Reading side-chain swaps in a minibinder against an HD domain protein

The target is an HD domain-containing protein from Pseudomonadota, possibly a single domain of a larger chain.

Target sequence: MSNEGMLERADRIADKAHAGQVDKAGAPYISHPRRVSESVHGTAEKVVALLHDVVEDGPGWTLDRLREEGFPDAVVQAVDALTHREGEDYFDAIRRAGANPLARTVKLADLADNSDRTRLRTIGEKEEARLAKYAKATAMLQDGA

Its site combines loops with nearby helices and has both acidic and basic patches. Facing it is a 63-residue minibinder with two helices.

Starting sequence: SEEEKIKKIVEKYREILEKLKKLAEKYKDDPKAQEIIQKQIGKYESLIKPFQMELAEKRDERN

The target's loop from Ala19 to Lys24 offers exposed backbone, Glu56 and Asp57 supply negative charge, and Lys24, Lys126 and Arg130 supply positive charge. Every structure and binding effect here is computed rather than measured. Each design swaps binder residues in the parent sequence, meaning the best one so far.

Q: Binder Glu57 forms salt bridges with target Lys24, Lys126 and Arg130, Arg62 pairs with target Glu56 and Asp57, and the Asn63 backbone hydrogen-bonds to target Tyr90. Is swapping Glu57 to Tyr, Arg62 to Tyr and Asn63 to Phe harmful or helpful?

A: Neither, the prediction suggests, and the parent sequence stays. Those salt bridges vanish, but Tyr57 rests on target Lys24 and Phe63 on target Glu56 and His84. New packing may offset the lost charge pairs.

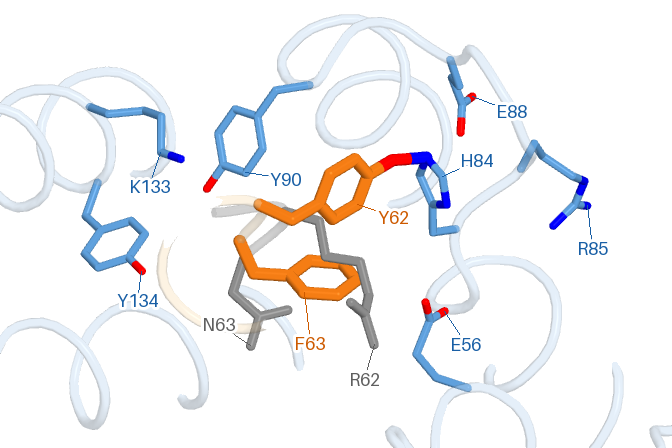
Arg62 to Tyr and Asn63 to Phe near target Glu56, His84 and Lys133, with old side chains gray, new ones orange and target residues blue. Throughout, dashed lines are the polar contacts of just the one model drawn; the description keeps to bonds found in a majority of the models.

Q: In the second helix, Arg59 hydrogen-bonds to the target's Val22 backbone, touches its Tyr29 and pairs with its Asp57. Suppose Arg59 to Met were present. Would the binder become poorer?

A: No, it is predicted to be far better, and this becomes the parent sequence. Met59 lies against target Gln21, Tyr29 and Asp57. A flexible, nonpolar chain probably suits this niche because it avoids the cost of burying a charge.

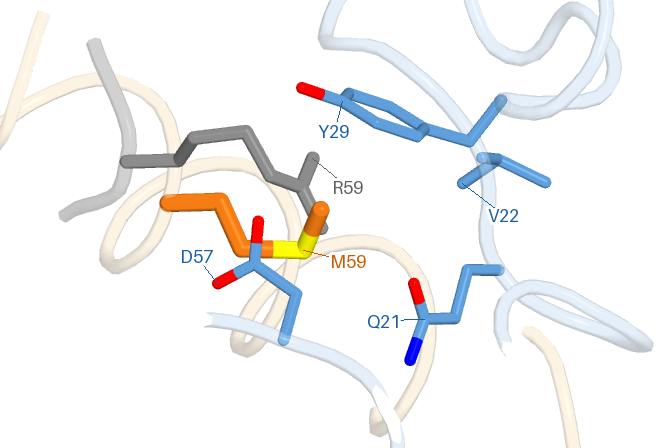
Arg59 to Met beside target Gln21, Val22, Tyr29 and Asp57.

Q: Neighboring Asp60 now forms salt bridges with target Lys24 and Arg130. How would Asp60 to Tyr change engagement?

A: It weakens predicted engagement and is dropped. The ring touches the same residues, but apparently does not repay the lost charge pairing in this setting.

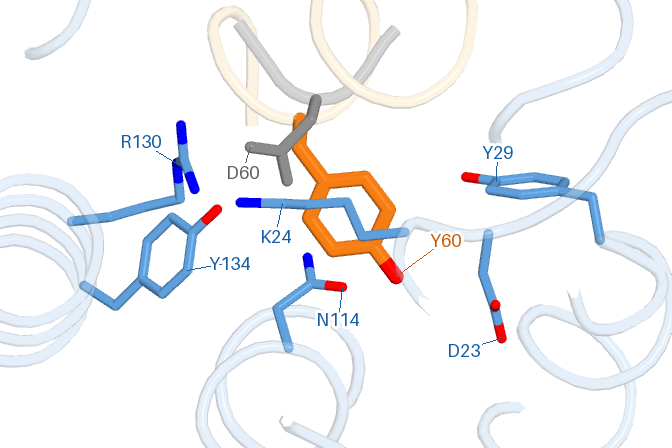
Asp60 to Tyr with target Lys24, Arg130 and Tyr134.

Q: Binder Lys7 hydrogen-bonds to the target's Glu56 backbone, Glu57 pairs with target Lys24 and Lys126, and Asn63 meets target Tyr90 and Tyr134. Give a verdict on Lys7 to Thr, Glu57 to Lys and Asn63 to Met: tighter, looser or the same?

A: Far looser by prediction, so none is kept. No reliable bound arrangement emerges, leaving no contacts to interpret. Lys57 might be repelled by the target's lysines, but no single swap can be blamed.

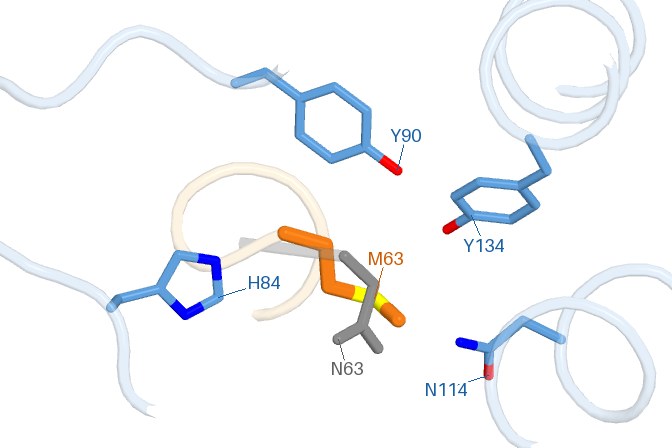
Asn63 to Met with target His84, Tyr90 and Tyr134.

Q: Val10, in the first helix, touches target Gly20. Is Val10 to Ile harmful or helpful?

A: Neither, as modelled, and Val10 stays. Isoleucine covers the same glycine, so its extra carbon seems to add little.

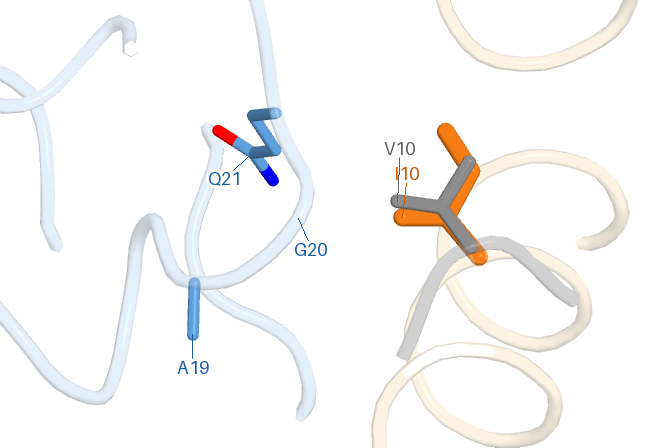
Val10 to Ile beside target Ala19, Gly20 and Gln21.

Q: Binder Val10 touches target Gly20, Glu15 has no lasting partner, and Asp60 pairs with target Lys24 and Arg130. Suppose Val10 to Ile, Glu15 to Lys and Asp60 to Tyr were present. Would the binder become poorer?

A: No, it is computed to be about as good, and the parent sequence stands. Ile10 keeps the glycine contact, Lys15 finds no partner, and the Tyr60 backbone hydrogen-bonds to target Arg130. That bond may help explain why tyrosine is tolerated in this combination.

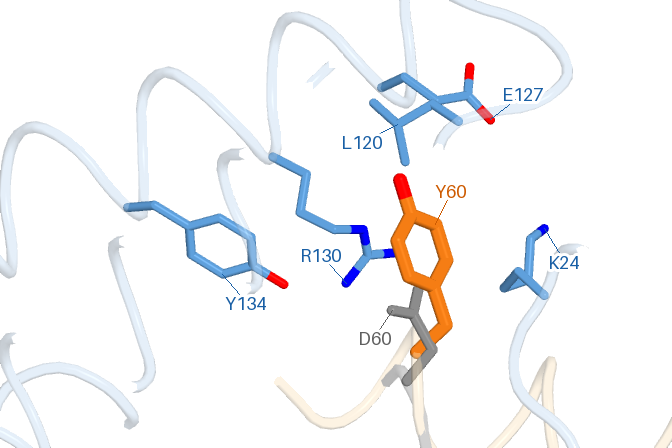
Asp60 to Tyr near target Lys24, Glu127 and Arg130.

Q: Ala56, in the second helix, nestles against target Val22, Asp23 and Lys24. How would Ala56 to Ile change engagement?

A: It greatly weakens modelled engagement, so alanine stays. Ile56 meets the same residues, but binder Met53 and Glu57 lose target Lys24, and Leu55 loses target Gln21. The branched chain probably wedges helix and loop apart.

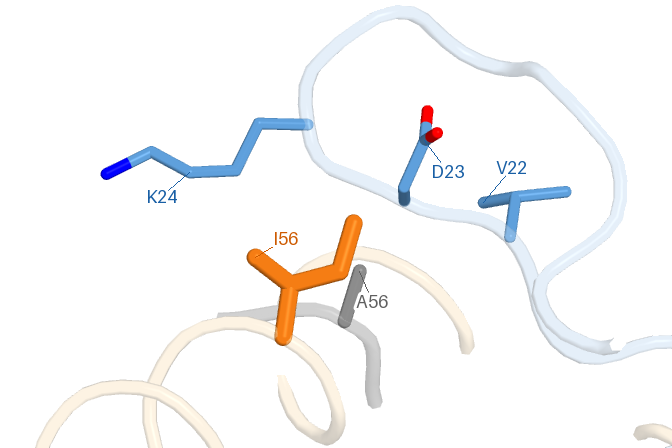
Ala56 to Ile against target Val22, Asp23 and Lys24.

Q: With Ala56 against that same loop, what is the verdict on Ala56 to Gln: tighter, looser or the same?

A: Looser, the prediction says, and it is discarded. Gln56 keeps the loop contacts, while binder Met53 again loses target Lys24. Size is the likely problem, with flexible glutamine easier to accommodate than isoleucine.

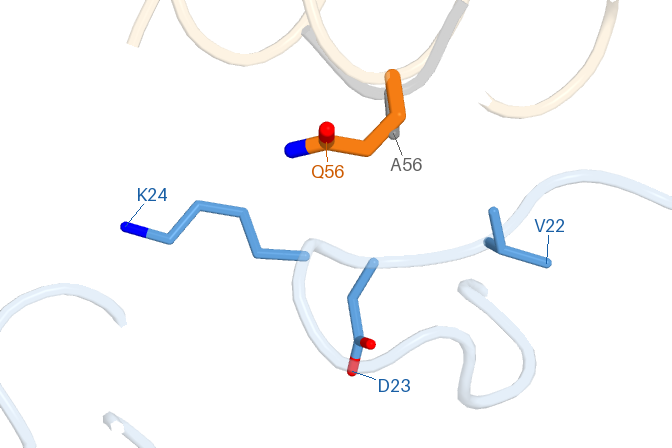
Ala56 to Gln against target Val22, Asp23 and Lys24.

Q: Binder Val10 touches target Gly20, Arg14 lies over target Ala19 and Gly20, and Asp60 pairs with target Lys24 and Arg130. Is combining Val10 to Ile, Arg14 to Met and Asp60 to Tyr harmful or helpful?

A: Helpful, by prediction, and all three enter the parent sequence. Ile10 and Met14 cover the same loop, Tyr60 hydrogen-bonds to target Arg130 through both backbone and side chain, and binder Lys7 gains a salt bridge to target Asp57. Met14 is the new ingredient and may be a better cover for these small residues, though it is never tried alone.

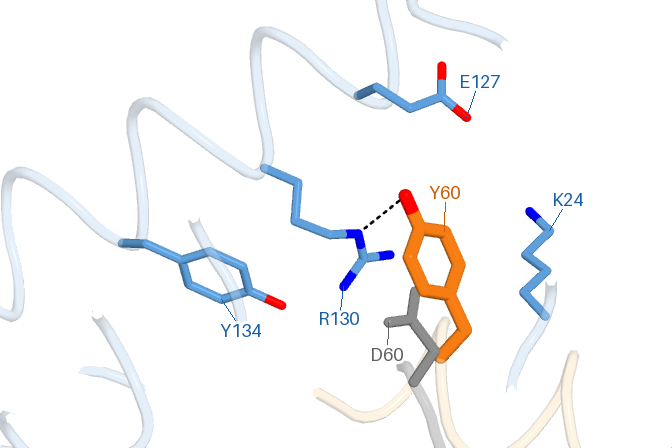
Asp60 to Tyr with target Lys24, Glu127, Arg130 and Tyr134.

Q: Binder Glu57 pairs with target Lys24. Suppose Glu57 to Asp were present. Would the binder become poorer?

A: No, predicted binding is about as before, and Glu57 stays. The shorter acid still reaches that lysine.

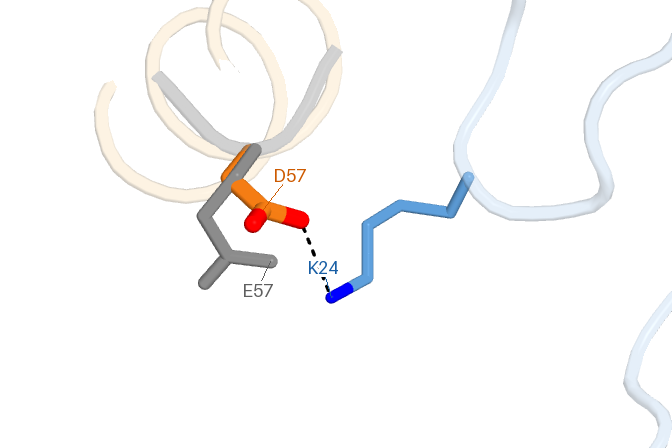
Glu57 to Asp beside target Lys24.

Q: Binder Met53 leans on target Lys24, and the backbone of terminal Asn63 hydrogen-bonds to target Arg130 and Lys133. How would Met53 to Glu with Asn63 to Lys change engagement?

A: The pair strengthens predicted engagement, and both are carried forward. Glu53 only grazes target Val22. Lys63 forms salt bridges with target Asp53 and Asp57 and hydrogen-bonds to target Tyr29, while its backbone holds target Lys133 and Tyr134. Binder Tyr60 also settles against target Asp23 and Tyr29. Placing a positive charge among acids plausibly explains the gain, although the swaps are not separated.

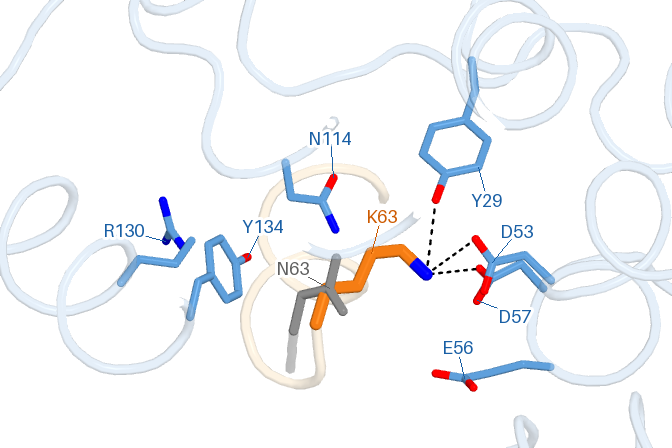
Asn63 to Lys among target Tyr29, Asp53, Asp57 and Tyr134.

Q: Binder Glu53 skims target Val22. Give a verdict on Glu53 to Asn: tighter, looser or the same?

A: About the same, as computed, and Glu53 remains. Asparagine makes equally faint contact, suggesting that charge matters little here.

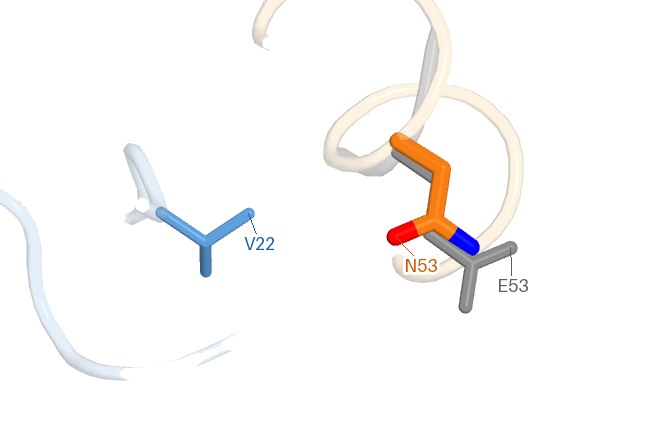
Glu53 to Asn near target Val22.

Q: Lys7, in the first helix, hydrogen-bonds to the target's Glu56 backbone and touches its Asp57. Is Lys7 to Gln harmful or helpful?

A: Neither, in the model, so lysine stays. Gln7 trades those contacts for one with target Pro59, which suggests they are replaceable.

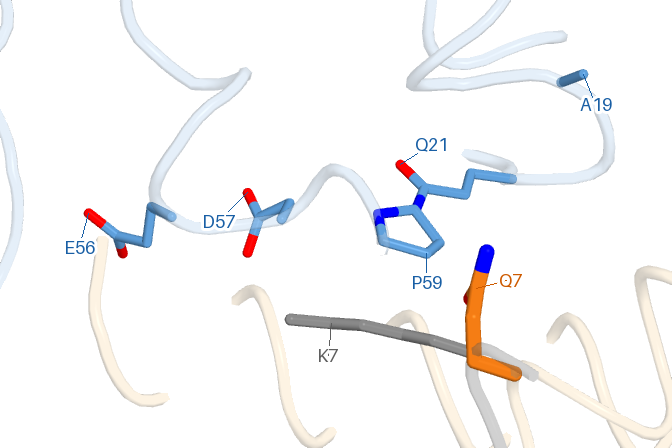
Lys7 to Gln near target Glu56, Asp57 and Pro59.

Q: Binder Glu53 brushes target Val22, and Met59 sits against target Tyr29 and Asp57. Suppose Glu53 to Asp and Met59 to Trp were present. Would the binder become poorer?

A: Yes, far poorer by prediction, and both are dropped. The binder's new Asp53 has no stable contact. Trp59 occupies the niche and hydrogen-bonds to target Asp57, but binder Tyr60 and Lys63 no longer lie against target Tyr29. The bulky ring may displace its neighbors, though the other swap could contribute.

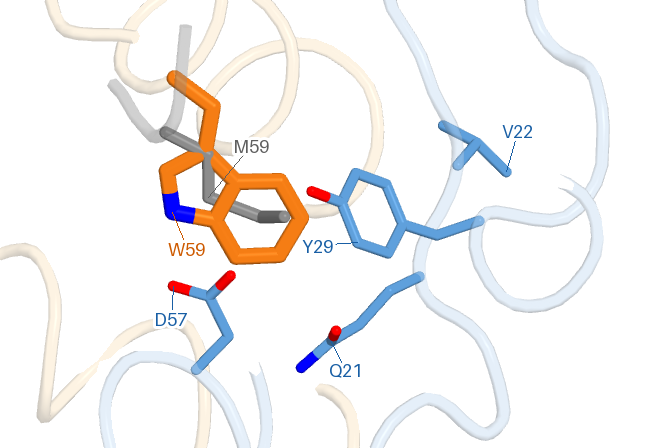
Met59 to Trp beside target Gln21, Tyr29 and Asp57.

Q: Binder Ala56 touches target Val22, while Lys63 engages target Tyr29, Asp53 and Asp57. How would Ala56 to Leu with Lys63 to Ala change engagement?

A: Predicted engagement weakens sharply, and neither is kept. Leu56 contacts target Asp23 and Lys24, while Ala63 meets target Tyr90 and Tyr134 with no salt bridges. Crowding at the loop and lost charge pairing could both be responsible.

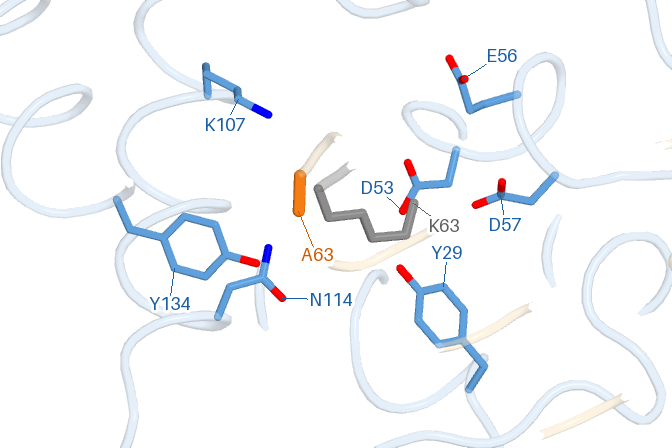
Lys63 to Ala with target Tyr29, Asp53, Asp57 and Tyr134.

Q: Lys8, in the first helix, only just reaches target Pro59. What is the verdict on Lys8 to Met: tighter, looser or the same?

A: Much the same, as modelled, and Lys8 stays. Methionine makes no more contact, so this position probably lies too far out to benefit from a nonpolar chain.

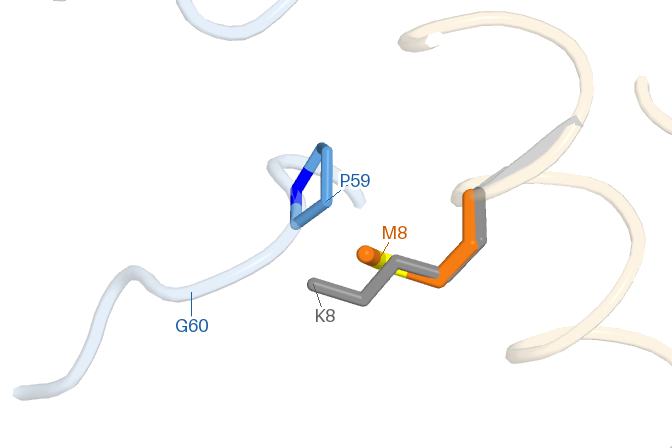
Lys8 to Met near target Pro59 and Gly60.

Q: In the current parent sequence, Glu57 pairs with target Lys24 and Lys126. Is Glu57 to Asp harmful or helpful here?

A: Neither, the computation suggests, and glutamate remains. This time the shorter acid loses steady contact altogether. These salt bridges seem to contribute little, as is common when charges are exposed to water.

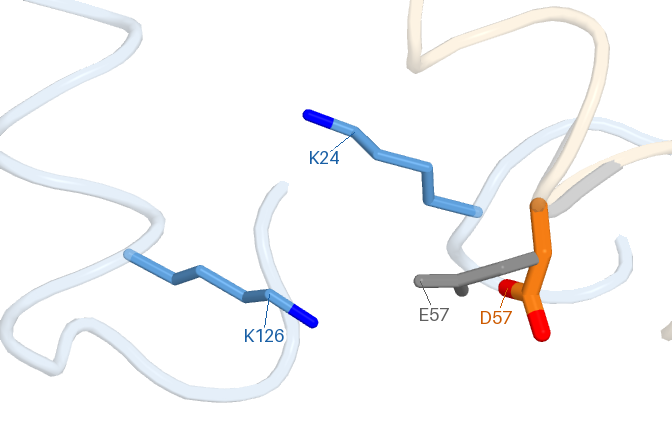
Glu57 to Asp with target Lys24 and Lys126.

Q: Binder Ile10 covers target Gly20. Suppose Ile10 to Asn were present. Would the binder become poorer?

A: Yes, it is predicted to be poorer, so Ile10 stays. Asn10 merely brushes target Ala19, Gly20 and Gln21. Since valine and isoleucine perform alike, close nonpolar contact is probably what matters.

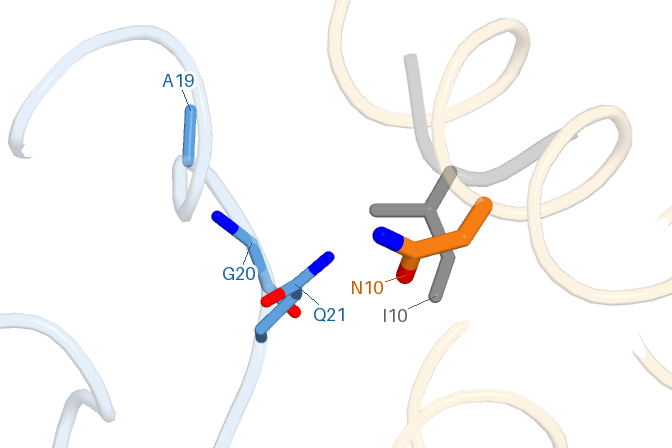
Ile10 to Asn beside target Ala19, Gly20 and Gln21.

Q: Binder Phe51 has no regular target contact, Tyr60 rests on target Asp23, Lys24 and Tyr29, and Lys63 pairs with target Asp53 and Asp57. How would Phe51 to Asn, Tyr60 to Glu and Lys63 to Gln change engagement?

A: They weaken computed engagement and are not kept. Asn51 stays clear of the target, Glu60 pairs with target Lys24 and Arg130, and Gln63 leaves the acids for target Tyr90 and Tyr134. The new salt bridges apparently do not replace what is lost, though an effect of Asn51 on the binder's fold is also possible.

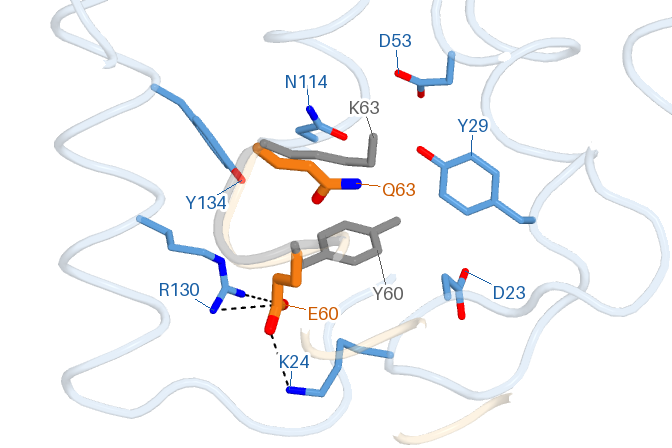
Tyr60 to Glu and Lys63 to Gln with target Lys24, Tyr29, Asp53 and Arg130.

The best design overall carries Val10 to Ile, Arg14 to Met, Met53 to Glu, Arg59 to Met, Asp60 to Tyr and Asn63 to Lys. It is predicted to bind far better than the start, and its interface is modelled with confidence.

Final sequence: SEEEKIKKIIEKYMEILEKLKKLAEKYKDDPKAQEIIQKQIGKYESLIKPFQEELAEKMYERK

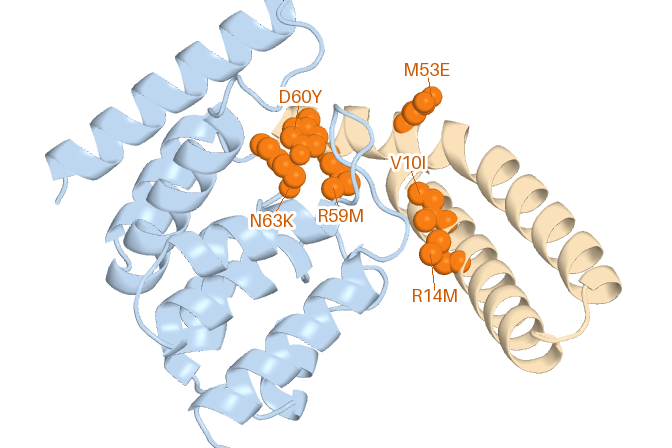
The whole final complex, with the target pale blue, the binder pale orange and side chains that differ from the start as orange spheres.

Against this target, the predictions most clearly favor a flexible, nonpolar chain at binder position 59, beside target Tyr29 and Asp57, and a small alanine at 56, against the loop around target Val22. They also favor valine or isoleucine at 10, over target Gly20. On the evidence of combined swaps, they support methionine at 14 and a lysine at 63 that reaches target Asp53 and Asp57. Tyrosine at 60 depends on context, faring worse alone yet belonging to the best design.

Binder positions 7, 8, 53 and 57 tolerate the single swaps tried there. The predictions argue against bulk at 56 and a polar asparagine at 10. Less certainly, because other swaps accompany them, they also disfavor tryptophan at 59, lysine at 57 and giving up the lysine at 63.